# Shaping a minibinder for Tenascin-N

The starting design, a 66-residue minibinder, lays three strands against a fibronectin type-III domain of human Tenascin-N, while its N-terminal loop runs along the neighboring target loops. All structures and outcomes here are computed predictions, untested by experiment.

Target: VLGTAWVTDETENSLDVEWENPSTEVDYYKLRYGPMTGQEVAEVTVPKSSDPKSRYDITGLHPGTEYKITVVPMRGELEGKPILLNGRTEID

Starting design: QEEFSAFPSIFFNLRKPGSDIYYFVLIYRENGKYAAYLEDDNGREYEAEADTLEEAIKKVLEIIAQ

Predicted structure:
Amino acid sequence: VLGTAWVTDETENSLDVEWENPSTEVDYYKLRYGPMTGQEVAEVTVPKSSDPKSRYDITGLHPGTEYKITVVPMRGELEGKPILLNGRTEID
Amino acid sequence: QEEFSAFPSIFFNLRKPGSDIYYFVLIYRENGKYAAYLEDDNGREYEAEADTLEEAIKKVLEIIAQ
């Protein structure tokens, strides 16, 4: 079961996201994100790290903006339960 | 044990018609049902579940229409 995810660093155009790898078998992750006040949605594929945690630095973001982020554990083409978090880029 | 599903989860934002309120919407499949999670831009959270995707979408639209 995927546990928690959090933002570990913010700039005006990026959010660095980290989450724990679950004990269940997961092949990789799909990370989806978009601003709270828009309809933009992006998706990236993130390899599962051999460390206890996986991470991804989301770039190209708008400053001073709140983003919804989901981390979706993947087993082949099958999806596990998404983990949700919010992040806010710095203003500048 | 976490359930995995062939249903690709749905992630999107909608603006409530006639207002400036935005909703984040996530629909995914869990335990044989469709689960919907919503959050408005004031941080209020809403949840729903249904036996079919059509019913789940209807419940999402009803929440947004309030």

Each mutant is made by editing the incumbent, the best binder so far, and is compared with it. Edits carry forward only when a mutant becomes the incumbent.

## The N-terminal loop and the sheet

Q: Glu2 touches target Val1 and hydrogen-bonds to target Leu2's backbone; Glu30 forms a salt bridge with target Lys81. Is there any binding benefit from changing glutamate 2 to leucine and glutamate 30 to lysine?

A: Neither benefit nor harm is predicted. The new leucine nestles against target Leu2, Pro22, Thr24 and Pro73, its backbone bonding to Thr24, while the salt bridge disappears. Gain and loss may cancel.

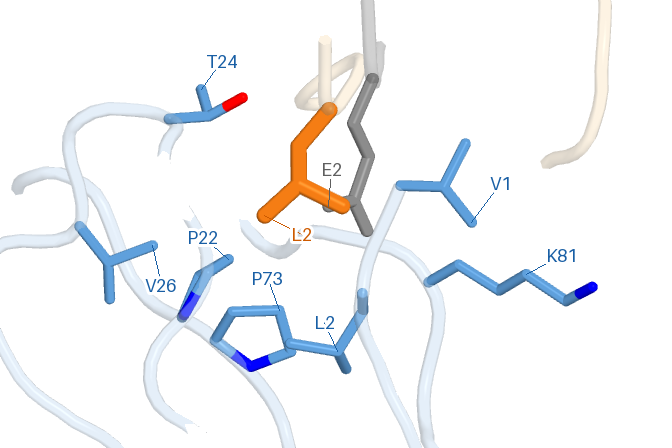
Glutamate 2 to leucine, with the old side chain gray, the new one orange, and target residues including Pro22, Thr24 and Pro73 blue. In every panel, a dashed line is a polar contact in that particular model; the text goes by what most predictions agree on, which may be fewer bonds.

Q: Phe24 lies against target Met36, Lys68 and Leu84, and Tyr28 against target Lys81 and Pro82. Would changing phenylalanine 24 to isoleucine and tyrosine 28 to leucine make the binder hold more firmly?

A: No, far less firmly in the prediction. Of those partners, only the two lysines remain. The smaller side chains probably cannot cover the surface that the rings span, though neither edit is tested alone.

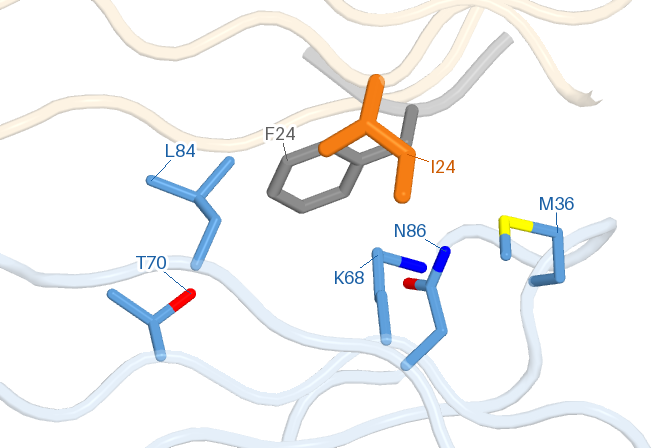
Phenylalanine 24 to isoleucine, beside target Met36, Lys68 and Leu84.

Q: Arg44, on the fourth strand, has no lasting target contact. Does binding survive arginine 44 to glutamate intact?

A: Yes, predicted binding is intact. Glutamate finds no partner either, which likely explains why reversing the charge matters so little.

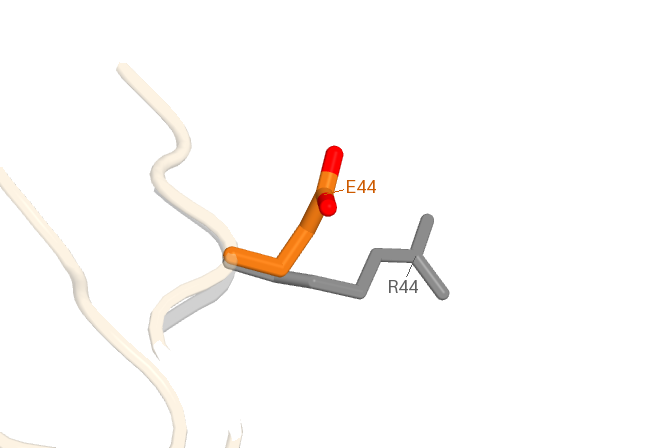
Arginine 44 to glutamate, with no target residue close enough to show.

Q: Tyr22, on the second strand, rests on target Thr37. Would tyrosine 22 to arginine be expected to raise or lower binding?

A: Neither; modelled binding stays about level. Arginine keeps the Thr37 contact, suggesting that its long side chain can stand in for the ring.

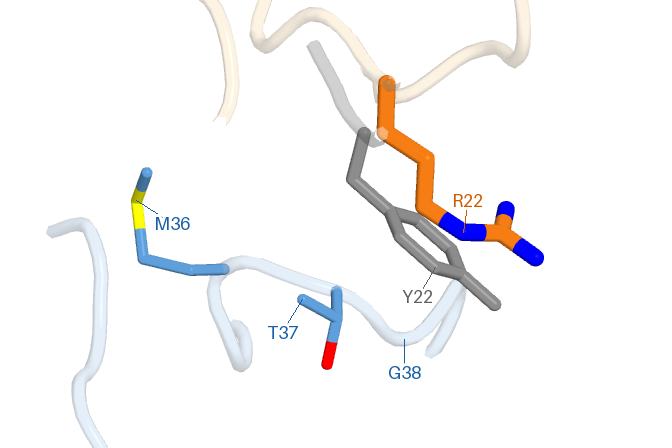
Tyrosine 22 to arginine, near target Met36, Thr37 and Gly38.

Q: Glu30 pairs with target Lys81, and the binder's loop residue Asp41 touches target Met36. Is there any benefit from glutamate 30 to aspartate plus aspartate 41 to threonine?

A: Yes, a predicted benefit, and this mutant becomes the incumbent. Asp30 keeps the salt bridge, Thr41 still meets Met36, and binder Asn13 adds a hydrogen bond to target Pro35's backbone. Uncharged threonine may suit the greasy methionine better, but either edit could be responsible.

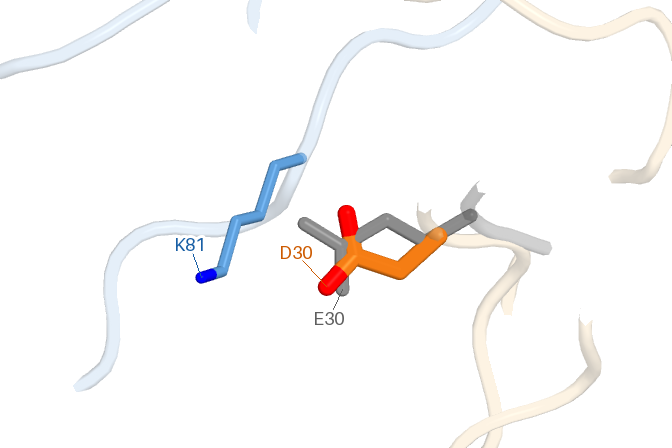
Glutamate 30 to aspartate, beside target Lys81.

Q: In the N-terminal loop, Phe4 sits among target Val1, Pro73 to Arg75, and Leu78 to Gly80. Would phenylalanine 4 to tryptophan give a firmer hold?

A: No, the computed hold is about as firm as before. Tryptophan trades target Val1 for Val26 and keeps the rest, so the site seems to accept either ring.

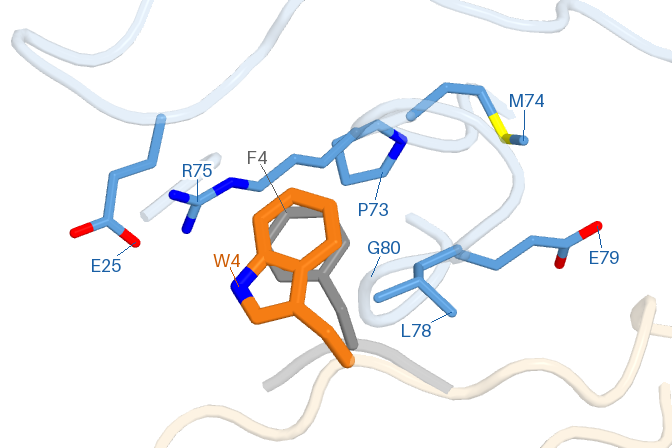
Phenylalanine 4 to tryptophan, among target Pro73, Arg75 and Leu78.

Q: Loop residue Phe7 only grazes target Glu79, while Asp30 pairs with target Lys81. Does binding survive phenylalanine 7 to tyrosine and aspartate 30 to alanine intact?

A: No, it is predicted to weaken. Tyr7 remains marginal and Ala30 cannot form the salt bridge, making the lost charge pair the likelier cause.

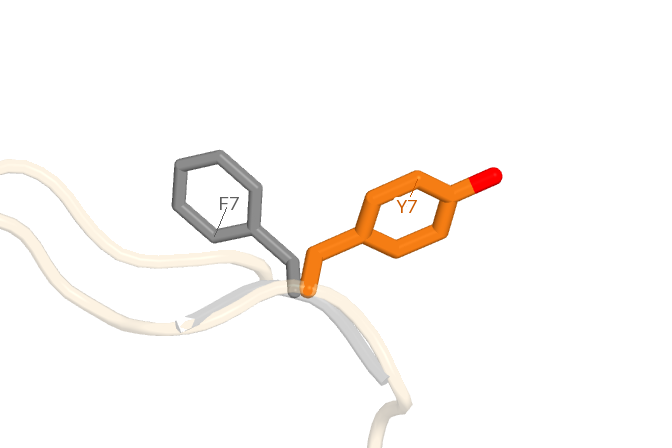
Phenylalanine 7 to tyrosine, with no target residue near enough to draw.

## Around the target's Met36 loop and strands

Q: Tyr22 still leans on target Thr37. Relative to the present incumbent, would tyrosine 22 to arginine raise or lower binding?

A: Raise it, the model predicts, and this mutant becomes the incumbent. Arg22 reaches both target Thr37 and Gly38, and binder Asn13 also settles against Gly38, though it loses its bond to target Pro35. The same edit is neutral in the starting design, so its value apparently depends on binder Asp30, Thr41 or both.

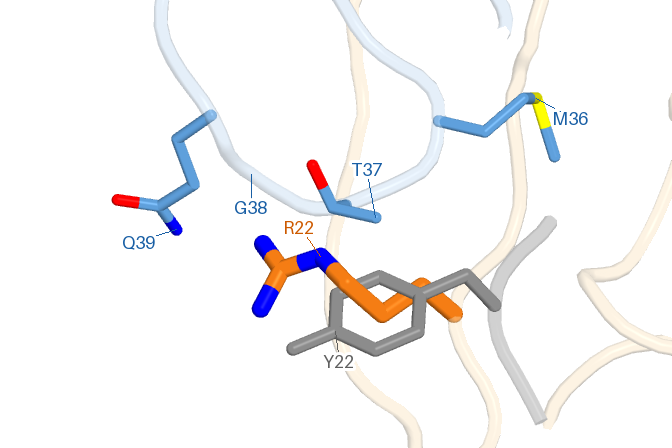
Tyrosine 22 to arginine, along target Met36 to Gln39.

Q: Ser9 hydrogen-bonds to target Arg32 and Glu79 through both backbone and side chain; Asn13 bonds to target Met36's backbone and touches Gly38. Does binding benefit from serine 9 to asparagine with asparagine 13 to serine?

A: No, the pair is a predicted liability. Asn9 touches target Pro82 but keeps only its backbone bonds, Ser13 bonds to target Gly38 instead, and binder Phe11 and Leu26 lose some packing. Side-chain length probably matters for placing these polar groups.

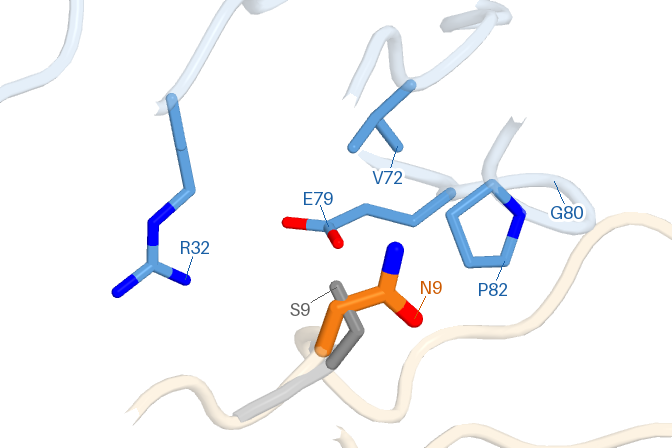
Serine 9 to asparagine, near target Arg32, Glu79 and Pro82.

Q: Asn13, on the first strand, meets the target at Met36's backbone and Gly38. With asparagine 13 to glutamate alone, would the binder hold more firmly?

A: No, the predicted hold is much weaker. Glu13 contacts target Thr37 and Gly38 and bonds to the latter's backbone, but the Met36 bond is gone. Unlike asparagine, charged glutamate cannot donate a side-chain hydrogen bond, and it may sit poorly beside backbone carbonyls.

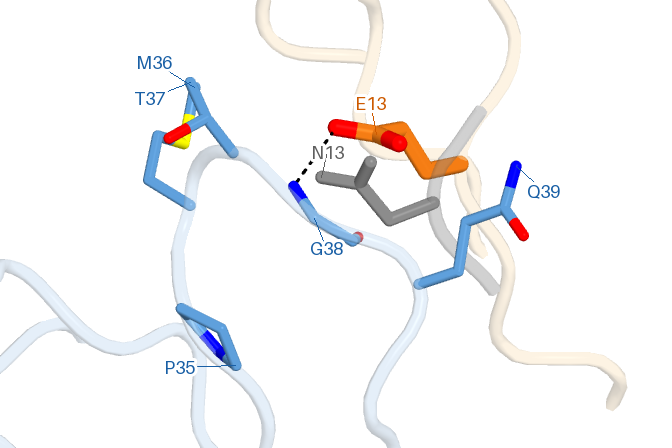
Asparagine 13 to glutamate, along target Pro35 to Gln39.

Q: Phe7 brushes target Glu79, and Leu26, on the second strand, presses against target Thr70 and Pro82. Does binding survive phenylalanine 7 to leucine and leucine 26 to proline intact?

A: No, predicted binding weakens sharply. The model cannot place the binder reliably, so new contacts are unknown. Proline is the likelier culprit, since it lacks a backbone NH and tends to disrupt strands.

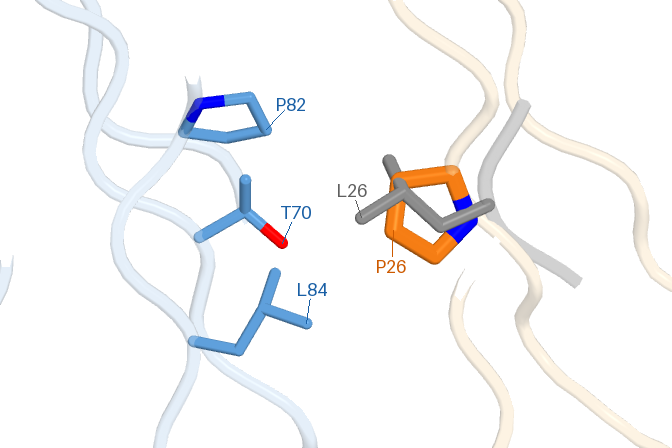
Leucine 26 to proline, with target Thr70, Pro82 and Leu84.

Q: Gln1 has no stable target partner, and Asp40 just skims target Met36. Would glutamine 1 to glutamate plus aspartate 40 to asparagine raise or lower binding?

A: Neither; binding is expected to stay about the same. Both positions remain peripheral, so their charges probably count for little.

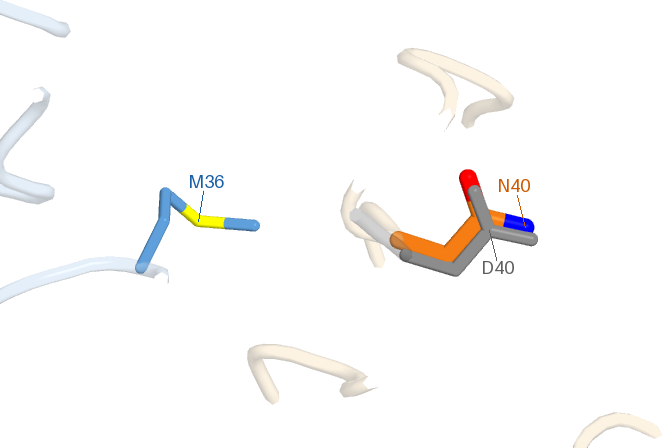
Aspartate 40 to asparagine, near target Met36.

## The N-terminal loop and the sheet's polar contacts

Q: Phe4 now touches target Thr24, Pro73 to Arg75, and Leu78 to Gly80. Would phenylalanine 4 to tryptophan tighten this incumbent's grip?

A: No, the modelled grip is much the same. Tryptophan exchanges target Thr24 for Val26, apparently an even trade.

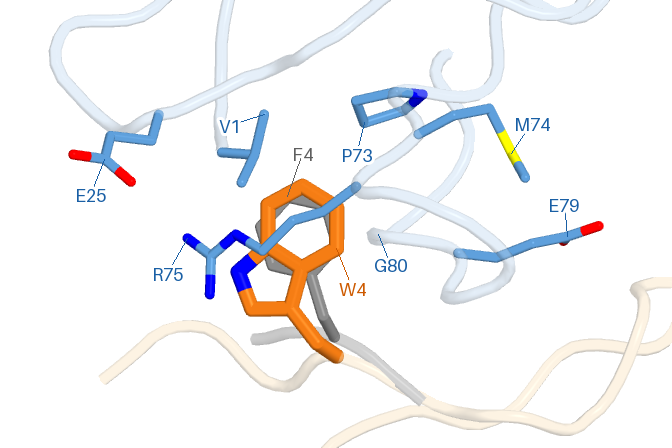
Phenylalanine 4 to tryptophan, beside target Pro73, Met74 and Arg75.

Q: In the incumbent, neither Glu2 nor the fourth strand's Ala50 keeps a target contact. Is there any benefit from glutamate 2 to isoleucine and alanine 50 to leucine?

A: Yes, a predicted benefit, making this mutant the incumbent. Ile2 tucks against target Pro22, Thr24, Pro73 and Gly80, its backbone bonding to Thr24, while binder Phe4 gives up Thr24 and Pro73. Leu50 stays off the interface, so isoleucine's packing is the likelier explanation, though an indirect effect of Leu50 is possible.

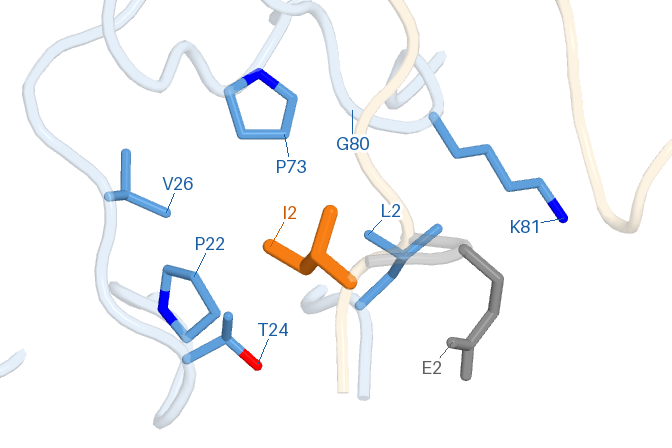
Glutamate 2 to isoleucine, with the old binder overlaid on the new pose, near target Pro22, Thr24, Pro73 and Gly80.

Q: Glu39, on the third strand, pairs with target Lys68 and hydrogen-bonds to target Asn86, close to the target's like-charged Glu66; Val60 lies in the helix, off the interface. Does binding survive glutamate 39 to aspartate and valine 60 to alanine intact?

A: No, computed binding weakens. Asp39 keeps the salt bridge and avoids Glu66 but loses Asn86. Reach may matter more than relief from repulsion, although Ala60 could also loosen the binder's fold.

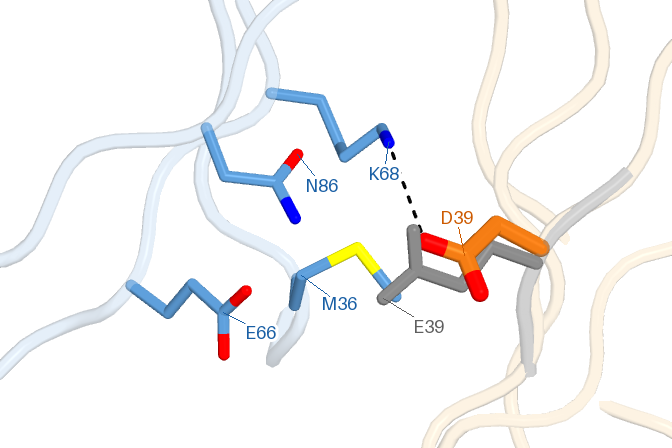
Glutamate 39 to aspartate, among target Glu66, Lys68 and Asn86.

Q: Phe4 contacts target Met74, Arg75 and Leu78 to Gly80; Lys58, in the helix, has no regular target partner. Would phenylalanine 4 to tryptophan with lysine 58 to aspartate give a firmer hold?

A: No, the predicted hold is about equal. Trp4 adds target Val26 and Pro73, and Asp58 adds nothing. Among other shifts, binder Ile2 loses target Gly80 and binder Leu26 swaps target Thr70 for Leu84, perhaps offsetting the gain.

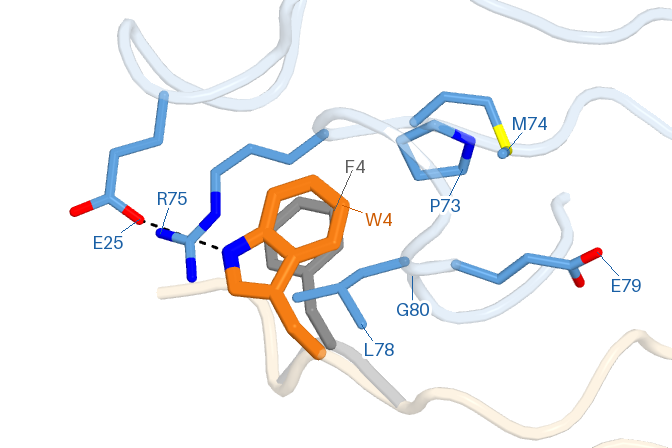
Phenylalanine 4 to tryptophan, with target Pro73, Leu78 and Gly80.

Q: With Phe4 against those same target residues, would phenylalanine 4 to tryptophan alone raise or lower binding?

A: Neither, by the prediction. The same contact changes appear, suggesting that they come from tryptophan and that the helix edit masks no benefit.

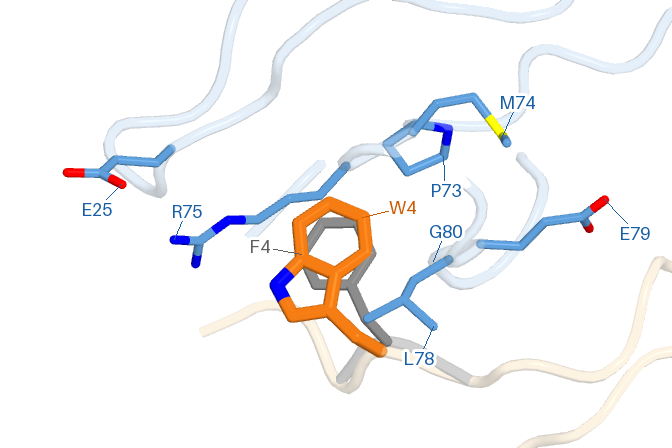
Phenylalanine 4 to tryptophan, near target Met74, Arg75 and Glu79.

Q: Phe4 lies against target Met74, Arg75 and Leu78 to Gly80, while Asn13 now bonds to the backbones of target Pro35 and Met36. Is there any benefit from phenylalanine 4 to glutamate and asparagine 13 to methionine?

A: None; the predicted loss is large. Glu4 gains a salt bridge with target Arg75 but otherwise touches only Leu78. Met13 rests against target Gly34 to Met36 without hydrogen bonds. The missing ring and the missing amide plausibly both contribute.

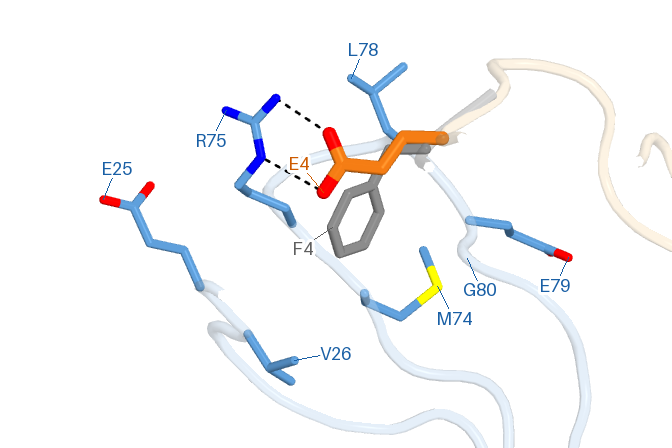
Phenylalanine 4 to glutamate, beside target Arg75 and Leu78.

## The whole interface

The best design carries glutamate 2 to isoleucine, tyrosine 22 to arginine, glutamate 30 to aspartate, aspartate 41 to threonine and alanine 50 to leucine. It is predicted to bind far better than the start.

Final design: QIEFSAFPSIFFNLRKPGSDIRYFVLIYRDNGKYAAYLEDTNGREYEAELDTLEEAIKKVLEIIAQ

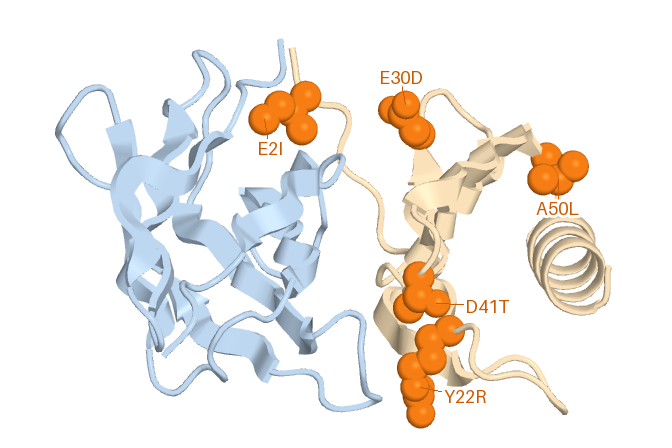
The final complex, with the target pale blue, the binder pale orange, and side chains that differ from the start as orange spheres.

The predictions favor a broad aromatic and hydrophobic face on the binder's sheet: Phe24, Leu26 and Tyr28 cover target Met36, Lys68, Thr70, Lys81, Pro82 and Leu84, alongside the binder's unedited Phe11 and Tyr37. In the N-terminal loop, they favor an aromatic ring at position 4, where tryptophan offers no advantage, and probably a hydrophobic side chain at position 2.

Around that packing, they favor closely fitted polar groups: serine at 9 for target Arg32 and Glu79, asparagine at 13 for the target's Met36 loop, an acid at 30 for target Lys81, and glutamate at 39 for target Lys68 and Asn86. Arginine at 22 helps when binder Asp30 and Thr41 are present.

The predictions argue most directly against glutamate at 13. Paired edits also warn against proline in the second strand, replacing the rings at 4, 24 and 28 with nonaromatic side chains, removing the acid at 30, and shortening the one at 39.